Researcher: The target is an HMA domain-containing protein from Corynebacterium, and the sequence may cover just one domain of it.

Target: MQKTYTLHGTLNDFSRENLITQVSELPGMQGAELAQSEKASNEWTLEVTGELISDEWIEGTVESAGLVVNEDD

Starting antibody Fv: VH: QVQLVESGGGLIQPGGSLRLSCAASGFTISDYWMSWVRQAPGKGLEWVSVILWRGSISYADSVKGRFTISRDNSKNTLYLQMNSLRAEDTAVYYCARLGGLGDDGDYWGQGTLVTVSS VL: QSALTQPPSASGSPGQSVTISCTGTSSDVGRLRLVSWYQQHPGKAPKLMIYEVSKRASGVPDRFSGSKSGNTASLTVSGLQAEDEADYYCSSLVFPNFSVVFGGGTKLTVL

Co-folded model of the target and the binder:
Amino acid sequence: MQKTYTLHGTLNDFSRENLITQVSELPGMQGAELAQSEKASNEWTLEVTGELISDEWIEGTVESAGLVVNEDD
Amino acid sequence: QVQLVESGGGLIQPGGSLRLSCAASGFTISDYWMSWVRQAPGKGLEWVSVILWRGSISYADSVKGRFTISRDNSKNTLYLQMNSLRAEDTAVYYCARLGGLGDDGDYWGQGTLVTVSS
Amino acid sequence: QSALTQPPSASGSPGQSVTISCTGTSSDVGRLRLVSWYQQHPGKAPKLMIYEVSKRASGVPDRFSGSKSGNTASLTVSGLQAEDEADYYCSSLVFPNFSVVFGGGTKLTVL
């Protein structure tokens, strides 16, 4: 299963690699990729691959890094 | 069948050290978050430490600098090295694979008693 | 002084419903995104009943339910039975280090 989150914000004391590592530690995660928008430095795309992906686990993790999951339009 | 078996508890003087072991069977411990949780006699549960499946570690403030969680993947065994023991560390220590993580159950050992008394 | 506060006791008669509260008292746990509930009978290890606020663990009957509102999570046991007499603990995951906080526990008595 693969899921994509669009995120907004500026990473606080976290690096990209720290956030990727934390997401990869979440239950059922097999992989994570984080990309920063070329057009808007405060916009990000997080792609996760796993078997039972919980929005609450993802949201809690990215918020602690200074990012917020964008709502769908 | 998943099983967790703790050992290594006993009576120790304040300031002493013990190492707890938790032998796991029925699953590979490096694929899961593994935790230690303790319970003082007649008291509630207190989380002690976790090792995440990629190796990141966290401790409760009450044990930081004194306790070390580790695992030996070749023996499928989790450890808790406890140094500078205090009377307030007296508890049953549980090894746990806490649930709700791609699996809708948890697994706990039966616990091993550590008594810190002079 | 746990960051999660539970009443020390609760009681009900067979067939009734009982609700046990779990209130976050600090910013670390006040969002209650990942609350679990554990049942513990005397002399036994705890058993997971509810995870992620409202999901039942495997083999847990549907008379156990979980919810939250604001900074308070609740465990409701309906159709109360004698075997439900136990200690109940809530727990919450704390970000970013994935530490865990347990509430102080609630002794549920079936009258």

What does the site look like?

Modeller: It spans two helical stretches of the target, Q22 to E25 and E56 to S64, along with nearby loop and strand residues. Exposed glutamates surround the hydrophobic L26, P27 and W57. Heavy-chain CDR-H2 meets target S24 and E25, while light-chain CDR-L1 arginines pair with target E56, E59 and E63. Numbering runs sequentially along each chain, with no antibody scheme.

All structures here are predicted, and every effect comes from comparing computed interfaces, with nothing measured. Each design is judged against the baseline, the best one so far.

Researcher: What does heavy-chain G55->D do in CDR-H2?

Modeller: It leaves predicted binding about the same. The glycine only grazes target E25, and the aspartate makes no lasting contact. An acid near a glutamate might be expected to repel it, but no clear penalty appears. The starting design remains the baseline.

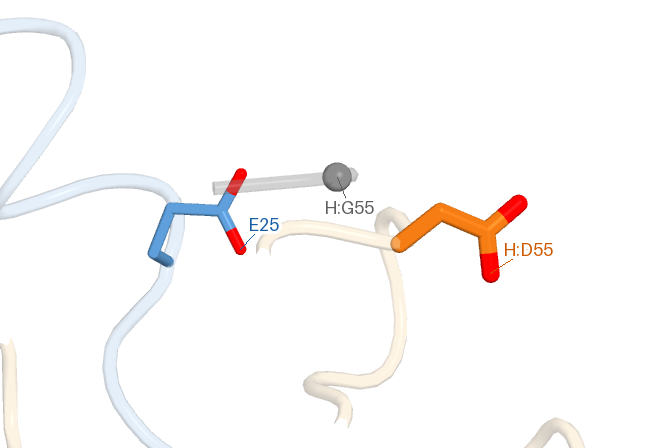
Heavy-chain G55->D near target E25, with the old side chain gray, the new one orange and target residues blue. In every panel, a dashed line is a polar contact in that particular model; the text follows the consensus of the predictions, so the two can differ.

Researcher: And heavy-chain G102->S, in CDR-H3?

Modeller: Predicted binding is essentially unchanged. Serine brushes target L52 as lightly as glycine does. The neighbouring heavy-chain L101 gains a contact with that same target leucine, without a clear benefit, so the glycine stays.

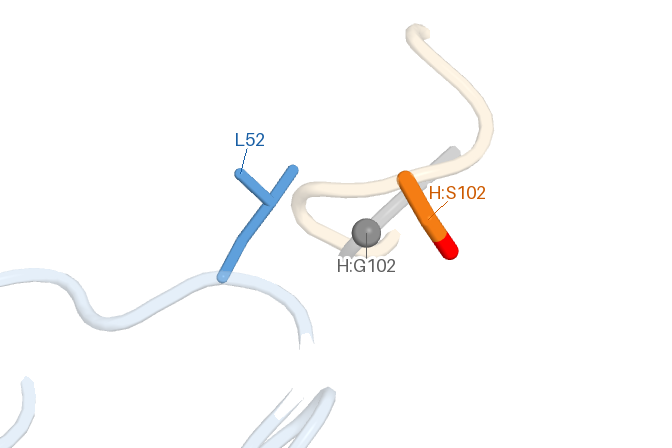
Heavy-chain G102->S beside target L52.

Researcher: What about heavy-chain G55->L?

Modeller: This is neither a better nor a poorer predicted binder. Leucine, like glycine, only skims target E25. With both an acid and a hydrophobic group tolerated, the position probably lies at the rim of the interface. The baseline is unchanged.

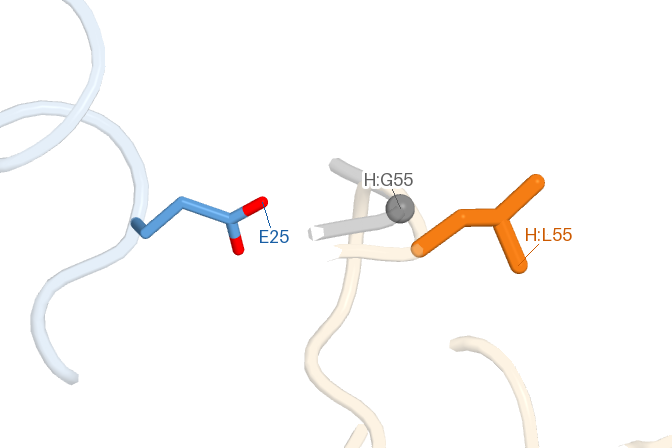
Heavy-chain G55->L beside target E25.

Researcher: How does light-chain E52->Q fare, in CDR-L2?

Modeller: It is predicted to weaken binding. The glutamate hydrogen-bonds to target S54, whereas the glutamine design cannot be placed reliably enough to read its contacts. A carboxylate generally accepts hydrogen bonds more strongly than an amide, which may matter here despite the acidic target. The glutamate is kept.

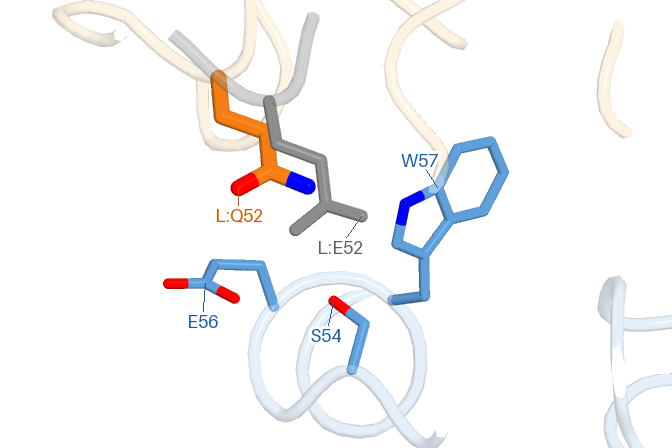
Light-chain E52->Q with target S54, E56 and W57.

Researcher: What happens with heavy-chain G99->Y, in CDR-H3?

Modeller: That replacement is predicted to strengthen binding. Glycine makes no stable contact, while tyrosine rests against target W57. Heavy-chain L101 gives up its own contact with that tryptophan, and heavy-chain R54 gains a hydrogen bond to the backbone of target Q30. The likely reason for the gain is that a broad ring fills empty space beside the indole. This design becomes the baseline.

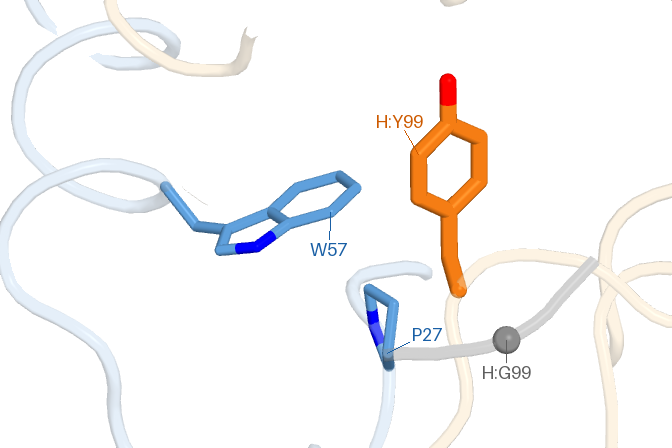
Heavy-chain G99->Y with target P27 and W57.

Researcher: On that baseline, what does light-chain F98->Y do in CDR-L3?

Modeller: It makes little difference to predicted binding. Phenylalanine lies against target Q22 and L26. Tyrosine keeps both contacts and adds hydrogen bonds to target T61 and the backbone of target Q22. A hydroxyl must shed water to form such bonds, which may cancel their benefit. Phenylalanine stays.

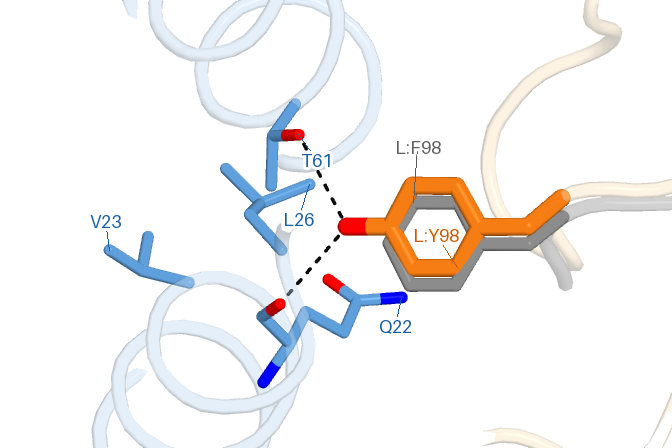
Light-chain F98->Y with target Q22, V23, L26 and T61.

Researcher: And light-chain F98->L?

Modeller: It gives a poorer predicted binder. The prediction settles on no dependable arrangement, so I cannot say what leucine touches. Since tyrosine is tolerated, I suspect that covering target Q22 and L26 takes a flat ring, and a smaller hydrophobic group is not enough. The replacement is dropped.

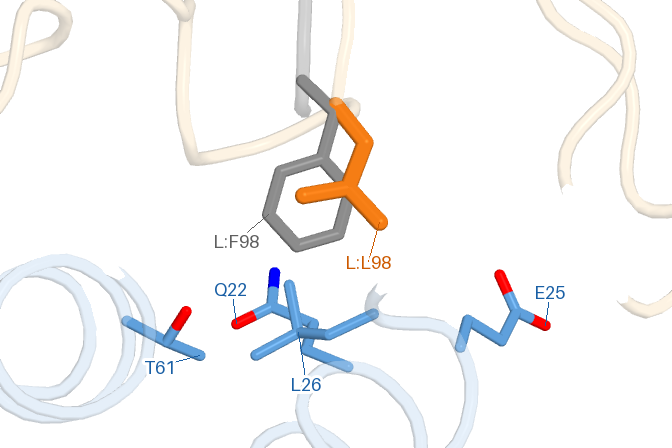
Light-chain F98->L with target Q22, E25, L26 and T61.

Researcher: What about heavy-chain Y99->R?

Modeller: Binding is predicted to weaken. The tyrosine that leans on target W57 is gone, and the position of the arginine design is too uncertain to describe. Arginine can stack on tryptophan and is opposite in charge to this target, but the spot seems better suited to a rigid, neutral ring. Tyrosine remains.

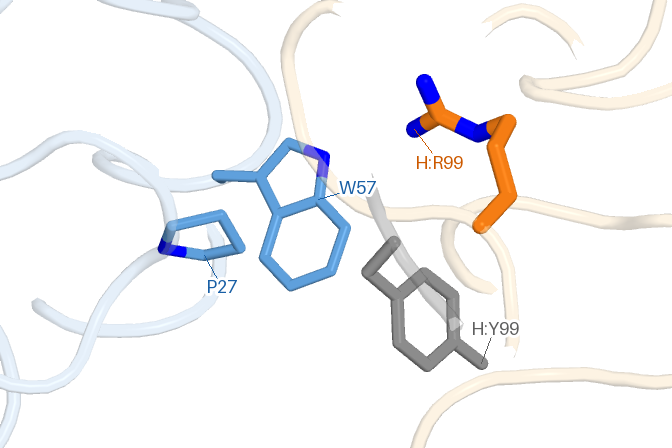
Heavy-chain Y99->R with target P27 and W57.

Researcher: How does light-chain P96->S do, in CDR-L3?

Modeller: It is a better predicted binder. In the baseline, proline touches target S64 and makes a backbone hydrogen bond to target Q22. Serine keeps the bond and loses the S64 contact, so the contacts do not explain the gain. Removing proline's backbone constraint may let the loop settle more comfortably. Serine joins heavy-chain Y99 in the new baseline.

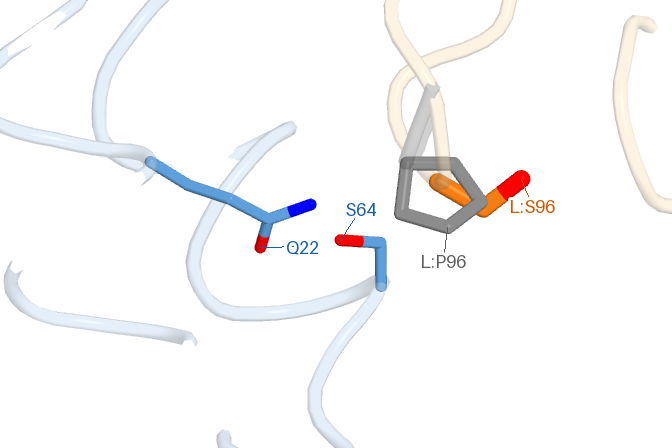
Light-chain P96->S with target Q22 and S64.

Researcher: What does light-chain F98->R do?

Modeller: It is predicted to weaken binding. Arginine still lies along target Q22 and hydrogen-bonds to its backbone, but the contact with target L26 disappears. Heavy-chain R54 and S56 also lose their backbone hydrogen bonds to target E25. A polar bond apparently cannot make up for the ring's cover of the leucine, and the baseline stands.

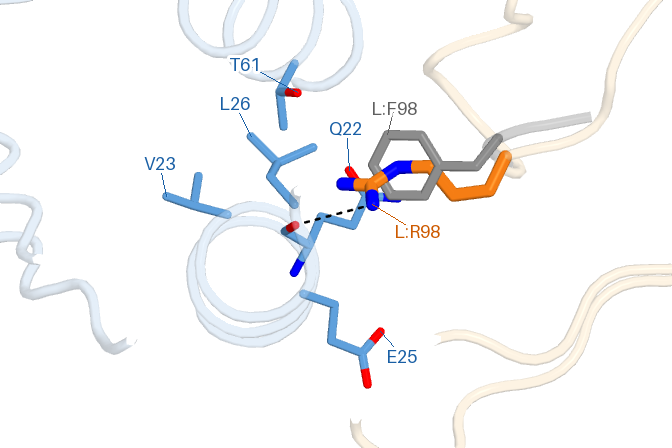
Light-chain F98->R with target Q22, V23, E25, L26 and T61.

Researcher: And heavy-chain L98->I, at the base of CDR-H3?

Modeller: Predicted binding stays about level. Neither side chain keeps any contact with the target, and the swap preserves size and hydrophobicity, so little changes for the interface. Leucine is retained.

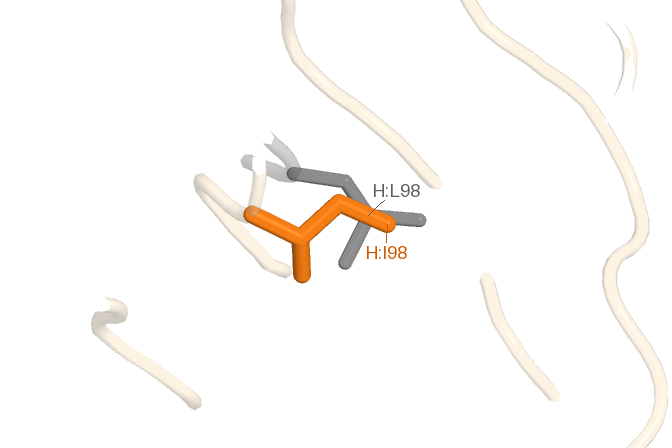
Heavy-chain L98->I, with no target residue close enough to be drawn.

Researcher: What about light-chain F95->Y, in CDR-L3?

Modeller: It is a far poorer predicted binder. Phenylalanine sits against target W57, G60 and T61, where the glycine leaves room for a ring to approach the helix. Tyrosine keeps the latter two contacts and hydrogen-bonds to the backbone of target E56, but loses the tryptophan. Light-chain R33 also stops lying against target E59, and heavy-chain S56 loses its backbone bond to target E25. The extra hydroxyl probably shifts the ring out of a snug fit. It is not adopted.

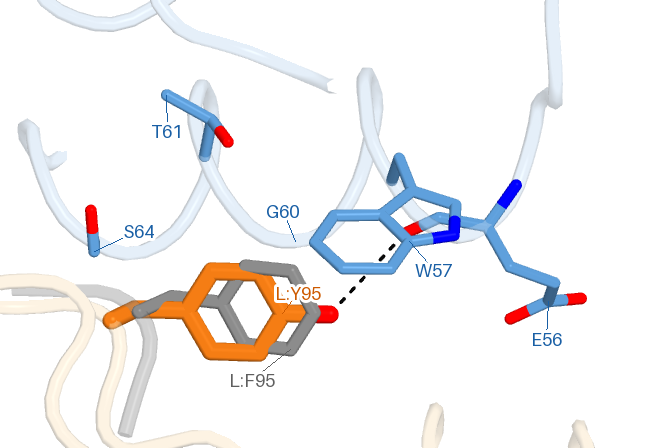
Light-chain F95->Y with target E56, W57, G60, T61 and S64.

Researcher: How does light-chain F98->E fare?

Modeller: This replacement is predicted to weaken binding greatly. Glutamate hydrogen-bonds to target Q22 but gives up the ring's packing against target Q22 and L26. Light-chain R33 gains contact with target E56, while heavy-chain R54 loses its packing against target S24 and heavy-chain S56 its backbone bond to target E25. Every non-aromatic replacement so far does worse here, and adding negative charge near an acidic surface probably compounds the loss. Phenylalanine stays.

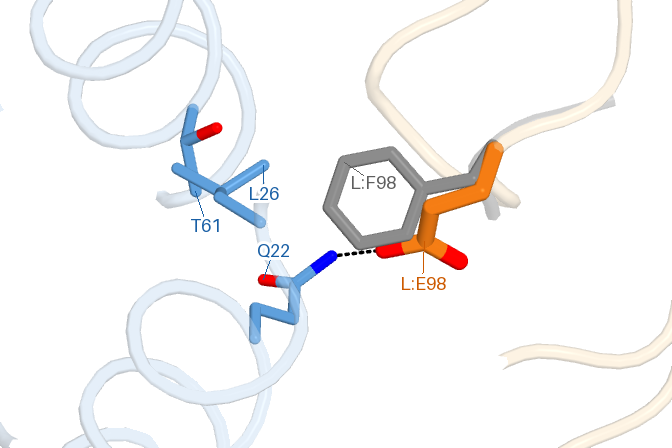
Light-chain F98->E with target Q22, L26 and T61.

Researcher: And light-chain F95->L?

Modeller: The result is a poorer predicted binder. Leucine reaches the same target residues, W57, G60 and T61, and light-chain E52 even gains a hydrogen bond to target W57. The contacts alone do not account for the drop. Taken with the tyrosine result, it suggests a space closely matched to phenylalanine, which a branched side chain fills less well. The baseline holds.

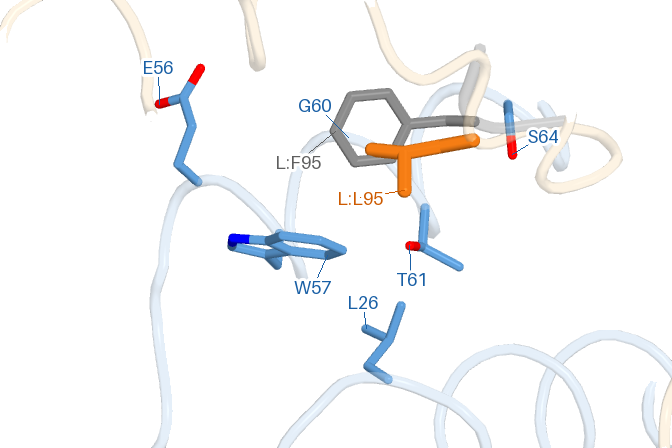
Light-chain F95->L with target L26, E56, W57, G60, T61 and S64.

Researcher: What does heavy-chain D103->P do, in CDR-H3?

Modeller: It is predicted to strengthen binding. Neither residue makes a persistent contact with the target, and the only new contact is light-chain R33 resting against target E56. The effect is presumably indirect. Proline may stiffen the loop, and it also removes a negative charge from a binder facing an acidic target, but this design cannot separate those explanations. It becomes the baseline.

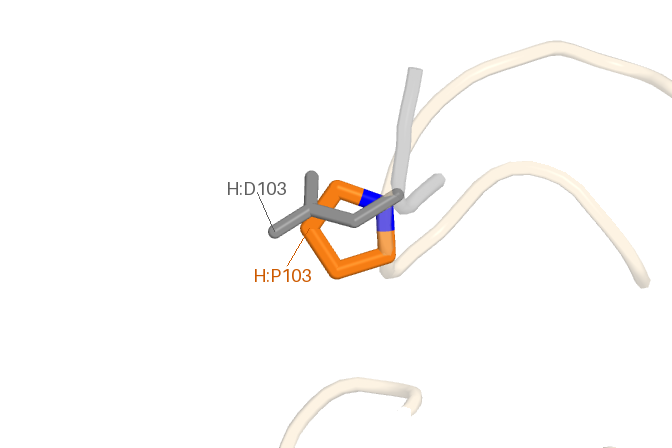
Heavy-chain D103->P, with no target residue near enough to be shown.

Researcher: And light-chain R31->K, in CDR-L1?

Modeller: Predicted binding is much the same. Lysine forms a salt bridge with target E63 just as arginine does, suggesting that either positive group can serve. Arginine is kept.

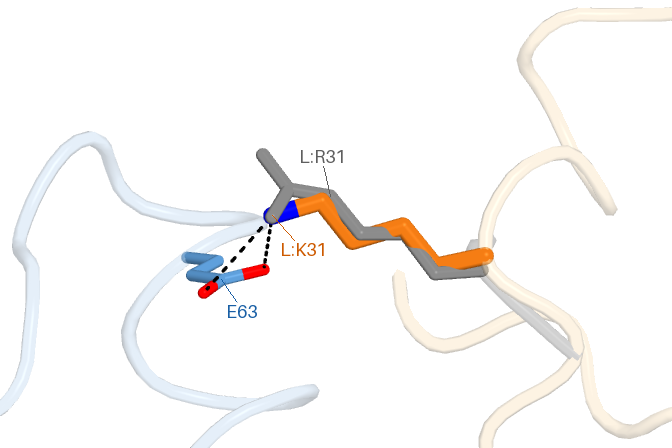
Light-chain R31->K with target E63.

Researcher: Which design comes out best overall?

Modeller: The one combining heavy-chain G99->Y + heavy-chain D103->P + light-chain P96->S. It is a far better predicted binder than the starting design, though confidence in its modelled interface is only moderate.

Its sequence is: VH: QVQLVESGGGLIQPGGSLRLSCAASGFTISDYWMSWVRQAPGKGLEWVSVILWRGSISYADSVKGRFTISRDNSKNTLYLQMNSLRAEDTAVYYCARLYGLGPDGDYWGQGTLVTVSS VL: QSALTQPPSASGSPGQSVTISCTGTSSDVGRLRLVSWYQQHPGKAPKLMIYEVSKRASGVPDRFSGSKSGNTASLTVSGLQAEDEADYYCSSLVFSNFSVVFGGGTKLTVL

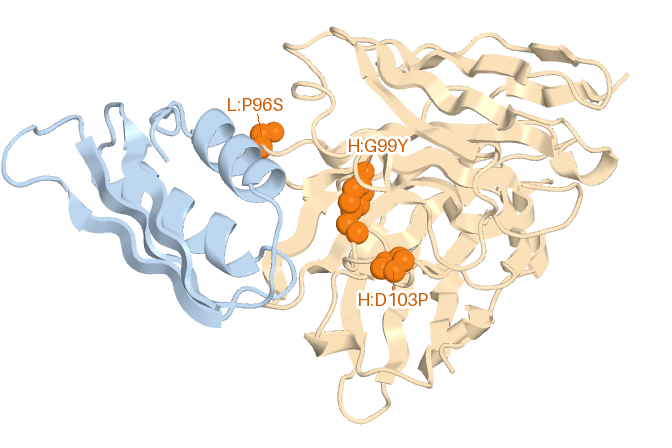
The whole final complex, with the target pale blue, the binder pale orange and side chains that differ from the start shown as orange spheres.

Researcher: So what does this target want from a binder?

Modeller: The predictions favor hydrophobic and aromatic cover for target W57, L26 and P27. In the best design, heavy-chain W33, Y99 and L101 and light-chain L34, L93 and F95 all meet the tryptophan. Among the residues tried, tyrosine does best at heavy-chain 99 and phenylalanine at light-chain 95, while light-chain 98 takes either ring.

Polar contacts surround that core. Heavy-chain W33, W53, R54 and S56 hydrogen-bond around target S24 and E25, and light-chain R33 forms salt bridges with target E56, E59 and E63, although none of these binder positions is varied here. Light-chain 31 works with arginine or lysine, and light-chain 52 prefers glutamate to glutamine. Serine at light-chain 96 and proline at heavy-chain 103 are also favored, perhaps through loop shape, while heavy-chain 55, 98 and 102 are indifferent to the replacements tried.

The predictions argue against trading the interface rings for leucine or charged residues, even a positive one on this acidic target, and against a hydroxyl on light-chain F95. An added hydrogen bond is no gain in these designs when it costs the close fit against target W57 or L26.